The target was the acyl carrier protein from Burkholderia.

Target sequence: MEIEKSIAEFLKRNSGSDEIISADDVFRSGLVNSLFAMQIVMFVQREFEIVISDADLTIDNFKNFEAIVDLVRRKRGGRVVTA

Starting nanobody binder, numbered sequentially rather than by an antibody scheme: QVQLQESGGGLVAAGGSLRLSCAASGNSFRILIAGWYRQAPGKERELVASIFGAGETEYADSVKGRFTISRDNAKNTVYLAMASLKPEDTAVYYCAALLLRTSYSSSDGSGAYQYWGQGTQVTVSS

The predicted pose of the binder on its target:
């Protein structure tokens, strides 16, 4: 499954807004709060079989669509196994 | 079972202070994201403050400079220090957290799961 397509569909479905894909900063624009950020983390971990660490959880990594895609790509390339 | 338990709510005079705690009970886990949310009668639930895994925080404009979110990872506890309280802060305050288990069971998955507390009432008298 293509990472970008899957993330875009999730974001649109769960935010109720198509503009979330083009927003520069979804937190400052009010499109996303920390609850939605929690849903994003749960989704990407399950969908792409990655583990998100506390160090990965910065506002910059989740501020927009491109940031989330880049985070997922990085975590898949450097998969971390937790005990 | 993992449960989030809020405490520290109550009745306080305007200008006063309270400290809310949200403690996770259960086995080993790591807080990935935590937040405090509130809902006043007749209003929608709103973000108050959140703290991310790397330590960054975010606050609603209405509470900036008065409230501080923090966490103690050794105790799996998140705090909300509330100062200069106003009657407008009256609400039920809820804690929500995304917790990552530090060890896996034999089930098909692991990773982070979202949990909610039951809520604690904060009432600020004028």
């Amino acid at each position: 499954m293509e990472i970008e397509k899957s993330i875009a569909e999730f974001l649109k479905r769960n935010s109720g807004s198509d503009e979330i894909i083009s927003a520069d900063d979804v937190f400052r624009s009010g499109l996303v709060n920390s609850l939605f950020a929690m849903q994003i983390v749960m989704f990407v971990q399950r969908e792409f079989e990655i583990v998100i660490s506390d160090a990965d959880l910065t506002i910059d990594n989740f501020k927009n669509f491109e940031a989330i895609v880049d985070l997922v790509r990085r975590k898949r390339g450097g998969r971390v196994v937790t005990a | 079972q993992v449960q989030l338990q809020e405490s520290g709510g109550g009745l306080v005079a305007a200008g006063g202070s309270l400290r809310l705690s949200c403690a996770a009970s259960g086995n080993s886990f790591r807080i990935l994201i935590a937040g405090w949310y509130r809902q006043a009668p007749g209003k929608e639930r709103e973000l108050v403050a959140s703290i991310f895994g790397a330590g960054e925080t975010e606050y609603a404009d209405s509470v900036k400079g008065r409230f501080t979110i923090s966490r103690d990872n050794a105790k799996n506890t998140v705090y909300l220090a509330m100062a200069s309280l106003k009657p407008e802060d009256t609400a039920v305050y809820y804690c929500a957290a995304l917790l990552l288990r530090t060890s896996y069971s034999s089930s098909d998955g692991s990773g982070a799961y979202q949990y909610w507390g039951q809520g604690t009432q904060v009432t600020v008298s004028s």

All structures and binding outcomes described here were computational predictions, not measurements.

## Mutant 1

Giving the binder p.Gly53Tyr and p.Tyr104Ile was predicted to weaken binding. In CDR2, Gly53 had formed a main-chain hydrogen bond with target Leu57. Tyr53 instead leaned on target Asp54, and neighboring binder Ala54 also lost its backbone bond to Leu57, suggesting that the ring crowded a closely fitting loop. Position 104, in CDR3, had no persistent contact in either form.

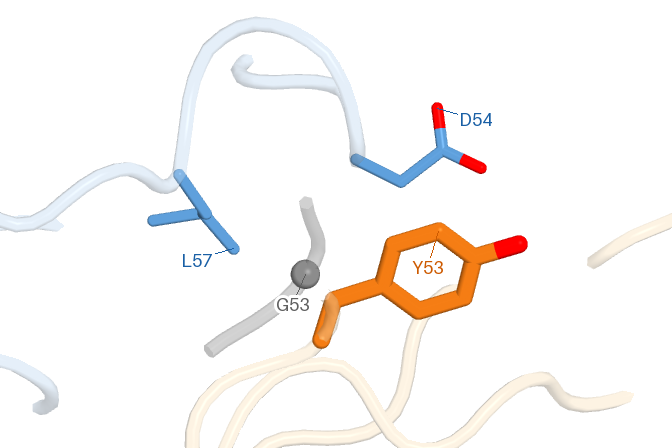
Binder p.Gly53Tyr beside target Asp54 and Leu57, with the old side chain gray, the new one orange and target residues blue. Only one of the repeated predictions is pictured each time, with dashes for its possible hydrogen bonds; only those that persist from model to model count as bonds in the text.

## Mutant 2

The variant carrying p.Ile31Leu and p.Tyr104Glu was judged neutral for predicted binding and was not retained. CDR1 Ile31 had only grazed target Asp54, and neither replacement engaged the target steadily. Both positions appeared peripheral.

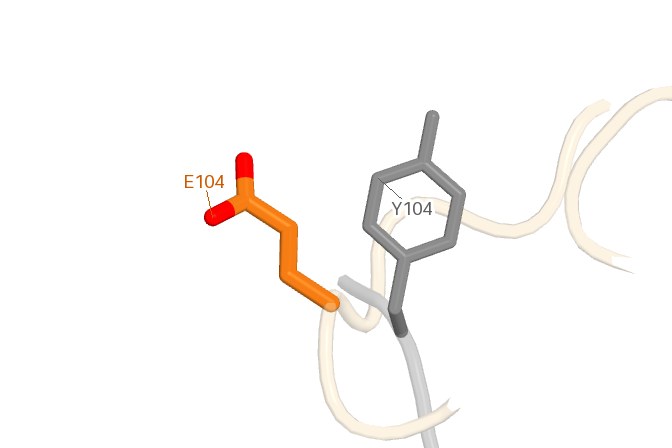
Binder p.Tyr104Glu, with the old binder superposed on the new pose and no target residue near enough to draw.

## Mutant 3

Compared with the working design, p.Gly53Met was computed to be unfavorable. Like tyrosine, methionine traded the backbone bond to target Leu57 for packing against Asp54. Binder Ala54 and Glu56 lost their bonds to the target backbone, while binder Ala112 gained one to target Gln45. Position 53 seemingly had little room for a large side chain, even a flexible one.

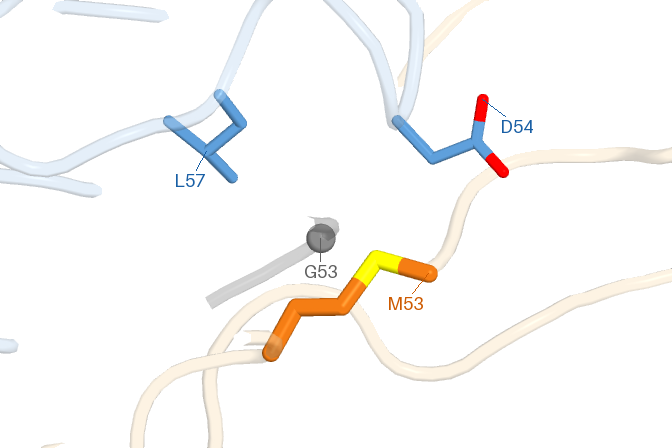
Binder p.Gly53Met near target Asp54 and Leu57.

## Mutant 4

The CDR3 mutations p.Ala97Leu and p.Leu98Trp were introduced, and predicted binding declined sharply. Ala97 had brushed target Met38, while Leu98 had nestled against the hydrophobic helical surface of Met38, Val41 and Met42. The mutant could not be placed reliably. The added bulk may have overfilled this site.

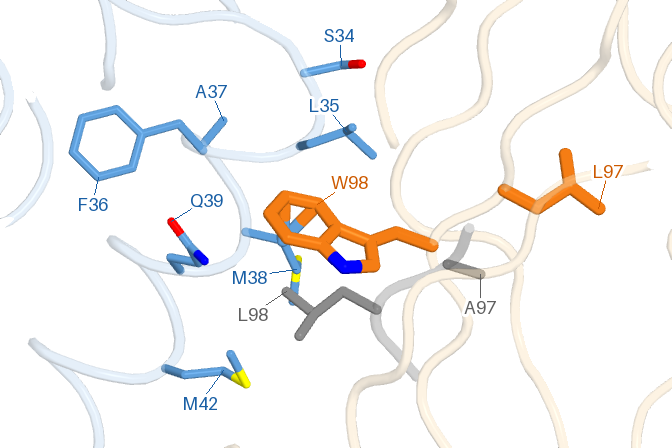
Binder p.Ala97Leu and p.Leu98Trp amid target Leu35, Met38 and Met42.

## Mutant 5

With p.Gly53Tyr and p.Leu98Trp, the binder was expected to bind far more weakly. No dependable pose emerged to show what replaced the Gly53 bond to target Leu57 or the Leu98 packing. Both severe losses shared Trp98, which implicated the large indole ring, although it was never tested alone.

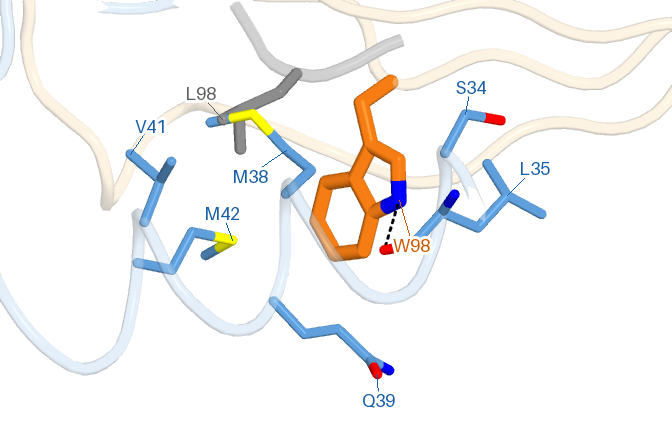
Binder p.Leu98Trp near target Met38, Val41 and Met42.

## Mutant 6

The combination of p.Gly35Asp and p.Glu56Gln was classed as destabilizing for the modelled complex. CDR1 Gly35 had lain at the edge of target Met38, and CDR2 Glu56 had rested on target Thr58 and Ile59, hydrogen-bonding to the Ile59 backbone. The new pose was uncertain. A charge beside methionine and the loss of the carboxylate at 56 were both plausible costs.

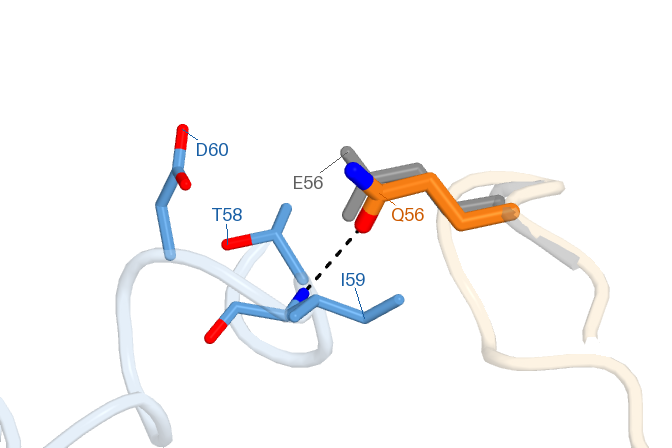
Binder p.Glu56Gln beside target Thr58, Ile59 and Asp60.

## Mutant 7

Against the working design, CDR3 mutations p.Ala96Met and p.Gln114Leu gave a negative computed outcome. Met96 packed against target Leu35 and Met38, which alanine had scarcely reached, and Leu114 preserved the glutamine's contacts with target Met38 and Met42. Binder Leu47 also met target Asn33. These apparently favorable contacts did not explain the decline.

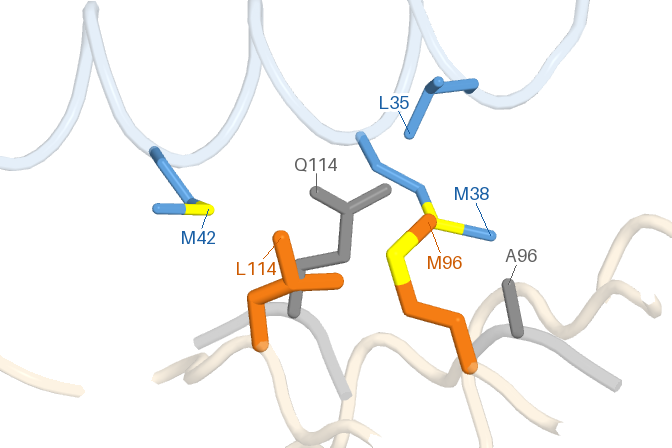
Binder p.Ala96Met and p.Gln114Leu against target Leu35, Met38 and Met42.

## Mutant 8

The binder received p.Ile33Thr and p.Glu58Phe, and predicted binding fell. CDR1 Ile33 had covered target Ala37, Met38 and Leu57, and CDR2 Glu58 had lain against target Phe27. The mutant's placement was unreliable. Smaller, polar threonine may have suited that nonpolar patch poorly, but Phe58 could also have contributed.

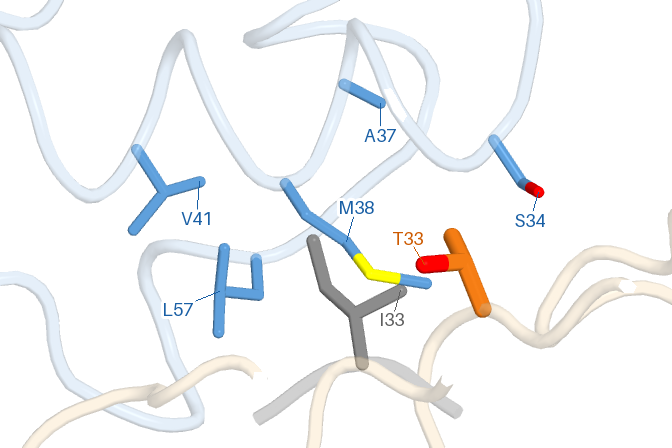
Binder p.Ile33Thr near target Ala37, Met38 and Leu57.

## Mutant 9

Adopting p.Gly53Pro and p.Gly109Leu was predicted to improve binding, and this became the working design. Compact Pro53 packed against target Leu57 in place of the glycine's hydrogen bond. In CDR3, previously unengaged position 109 now contacted target Ile52, Ser53 and Leu57, and its backbone bonded to Gln45 and Ile52. This new foothold may have outweighed the loss of binder Arg30's salt bridge to target Asp54 and binder Ala54's bond to target Leu57, though neither mutation was isolated.

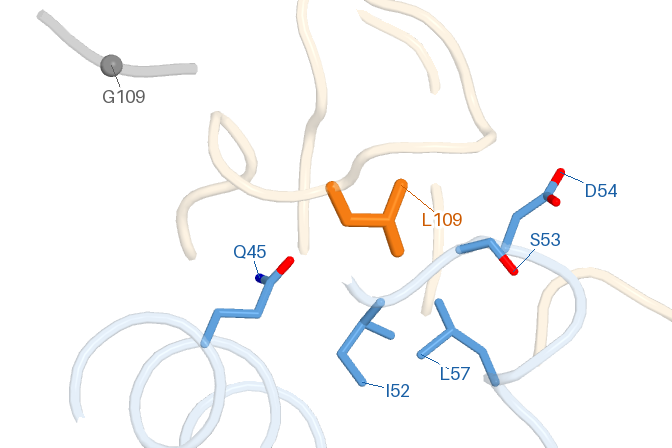
Binder p.Gly109Leu near target Gln45, Ile52, Ser53 and Leu57, with the old binder superposed on the new pose.

## Mutant 10

The CDR3 variant p.Leu100Arg with p.Ser110Phe was assessed as stabilizing for predicted binding, and both mutations were carried forward. Where Leu100 had made no lasting contact, arginine formed a salt bridge with target Asp54 and hydrogen bonds to Gln45 and the Ile52 backbone. Phe110 kept the serine's backbone bond to target Gln45 and added packing across Gln45, Glu49, Ile50 and Val51. Binder Arg30 regained its salt bridge, while binder Ser106 lost a backbone bond to target Asp54. Charge pairing and aromatic burial could both have helped.

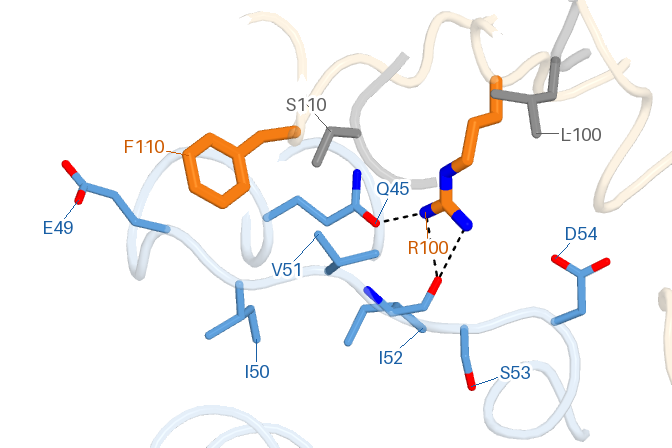
Binder p.Leu100Arg and p.Ser110Phe along target Gln45 and Glu49 through Asp54.

## Mutant 11

Relative to the new working design, p.Glu56Tyr with p.Gln114Val was computed to be detrimental. Tyr56 still touched target Ile59 but lost the bond to its backbone and the Thr58 contact. Binder Phe52 shifted from target Leu57 and Thr58 toward Phe27. Val114 retained contact with target Met38 and Met42, so the visible disruption lay mainly in CDR2.

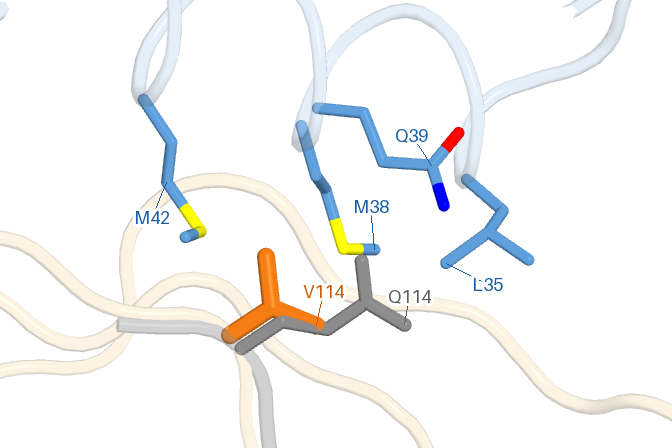
Binder p.Gln114Val beside target Met38 and Met42.

## Mutant 12

The single mutation p.Glu56Asp was made; predicted binding improved, and it joined the working design. Aspartate kept the packing against target Thr58 and Ile59 and the bond to the Ile59 backbone. Binder Phe52 gained contact with target Ala37, and binder Glu58 reached target Asn33 and bonded to the Ser34 backbone. The shorter carboxylate perhaps let CDR2 seat more closely.

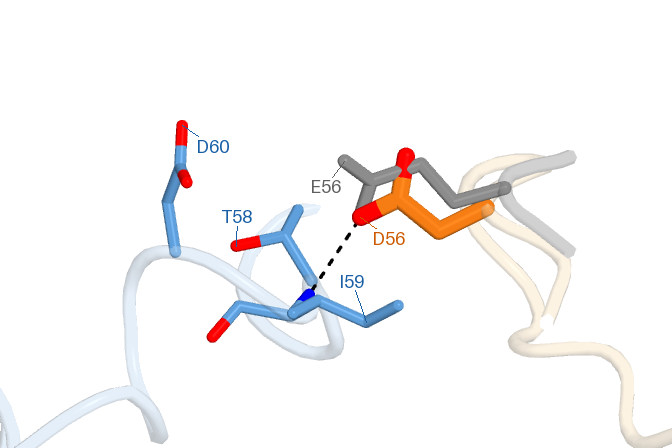
Binder p.Glu56Asp beside target Thr58, Ile59 and Asp60.

## Mutant 13

Taking on p.Pro53Gly and p.Asp108Ser was expected to leave binding about the same, and the working design stood. Glycine gave up most of the proline's packing on target Asp54 and Leu57, and serine lost the CDR3 Asp108 salt bridge to target Arg46. Binder Arg100 also lost its bridge. A new backbone bond from binder Ala54 to target Asp54, and binder Ile33 contact with target Leu57, may have compensated.

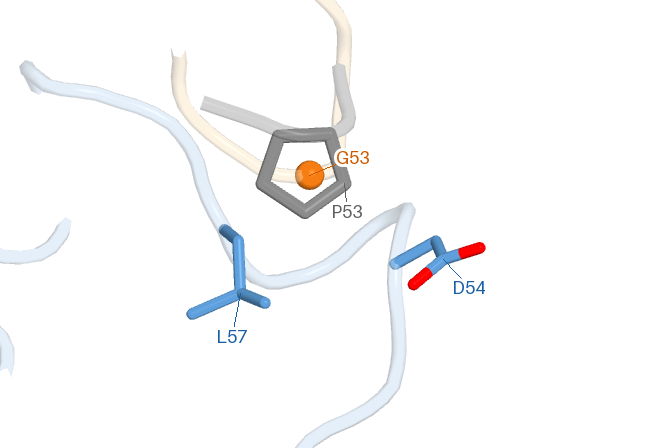
Binder p.Pro53Gly near target Asp54 and Leu57.

## Mutant 14

The CDR1 variant p.Arg30Ser was rated destabilizing in the predictions. Short, neutral serine made no steady contact where arginine had paired with target Asp54, and binder Asp56 slipped off target Thr58. As the only mutation, it showed that Arg30 mattered in this design, probably through its salt bridge.

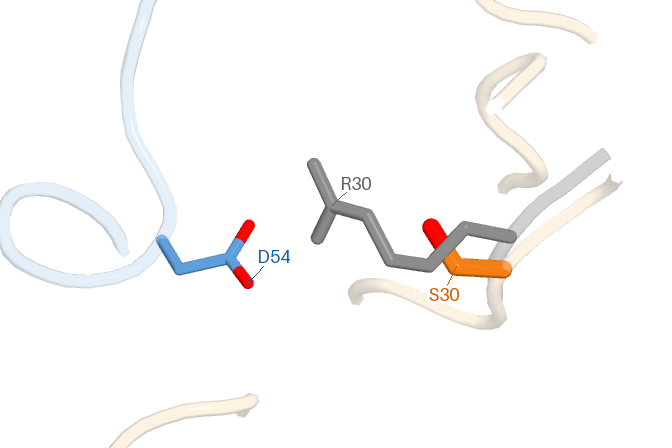
Binder p.Arg30Ser near target Asp54.

## Mutant 15

Set against the working design, p.Asp108Ser with p.Phe110Arg was computed to be strongly unfavorable. The bridge to target Arg46 again disappeared. Arg110 merely skimmed target Gln45, abandoning the phenylalanine's backbone bond and its packing along Glu49 to Val51. Because Ser108 had been tolerated in mutant 13, albeit with a different partner, losing the aromatic ring was the likelier cause.

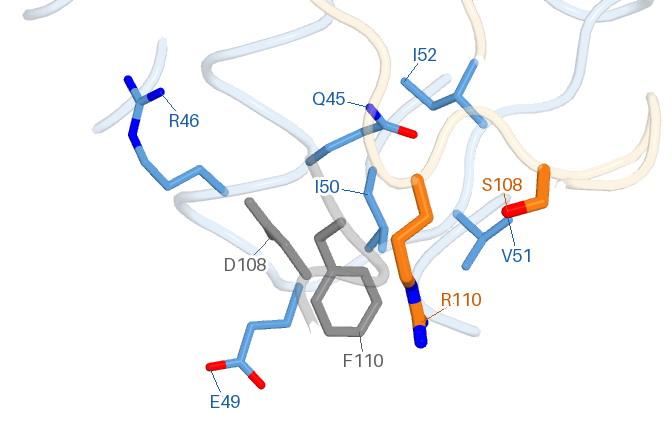
Binder p.Asp108Ser and p.Phe110Arg near target Gln45, Arg46 and Glu49 through Ile52.

## Mutant 16

The binder was given p.Leu32Ser and p.Tyr113Pro, and predicted binding dropped steeply. CDR1 position 32 exchanged packing on target Leu57 for a hydrogen bond to Asp54. CDR3 Pro113 met target Met42, whereas tyrosine had only brushed Arg46. Binder Asp56 and Glu58 also lost contacts. Reduced hydrophobic burial or a proline-distorted loop might have been responsible.

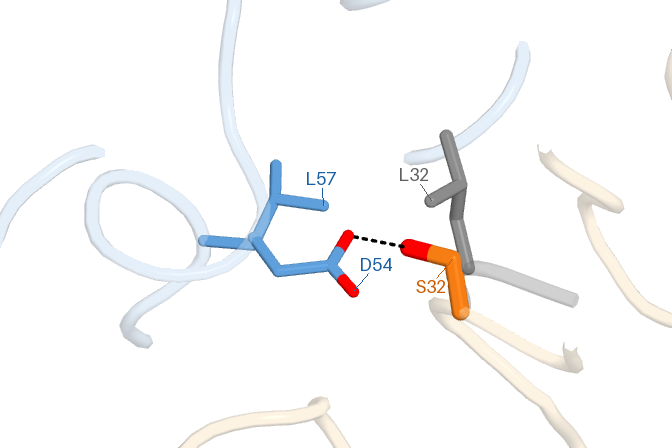
Binder p.Leu32Ser near target Asp54 and Leu57.

## Final design and target preferences

The best design overall was mutant 12, carrying p.Gly53Pro, p.Glu56Asp, p.Leu100Arg, p.Gly109Leu and p.Ser110Phe. It was predicted to bind far better than the starting nanobody, with moderate confidence in its interface.

Final sequence: QVQLQESGGGLVAAGGSLRLSCAASGNSFRILIAGWYRQAPGKERELVASIFPAGDTEYADSVKGRFTISRDNAKNTVYLAMASLKPEDTAVYYCAALLRRTSYSSSDLFGAYQYWGQGTQVTVSS

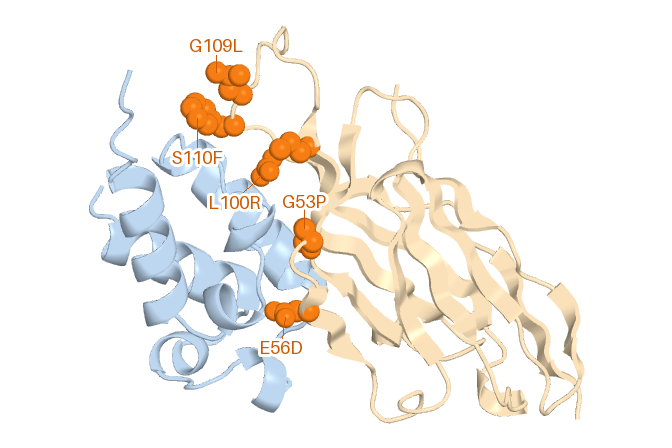
The final complex, with the target pale blue, the binder pale orange and side chains differing from the start as orange spheres.

The predictions favored nonpolar coverage of target Phe27, Leu35, Ala37, Met38, Val41, Met42 and Leu57, supplied chiefly by binder Leu32, Ile33, Phe52 and Leu98 and framework Tyr37 and Trp116. Around this core, they favored arginines at binder positions 30 and 100 facing target Asp54, a short carboxylate at 56 bonding to the target Ile59 backbone, and an aromatic ring at 110 against target Gln45 and Glu49 to Val51. Binder position 53 accepted glycine or proline, and the Asp108 salt bridge appeared dispensable.

The predictions disfavored large side chains at binder position 53 and serine at 30. On the evidence of paired mutations only, they also argued against added bulk at 96 to 98, small polar residues at 32 or 33, aspartate at 35, glutamine or tyrosine at 56, arginine at 110, and aliphatic replacements for Gln114.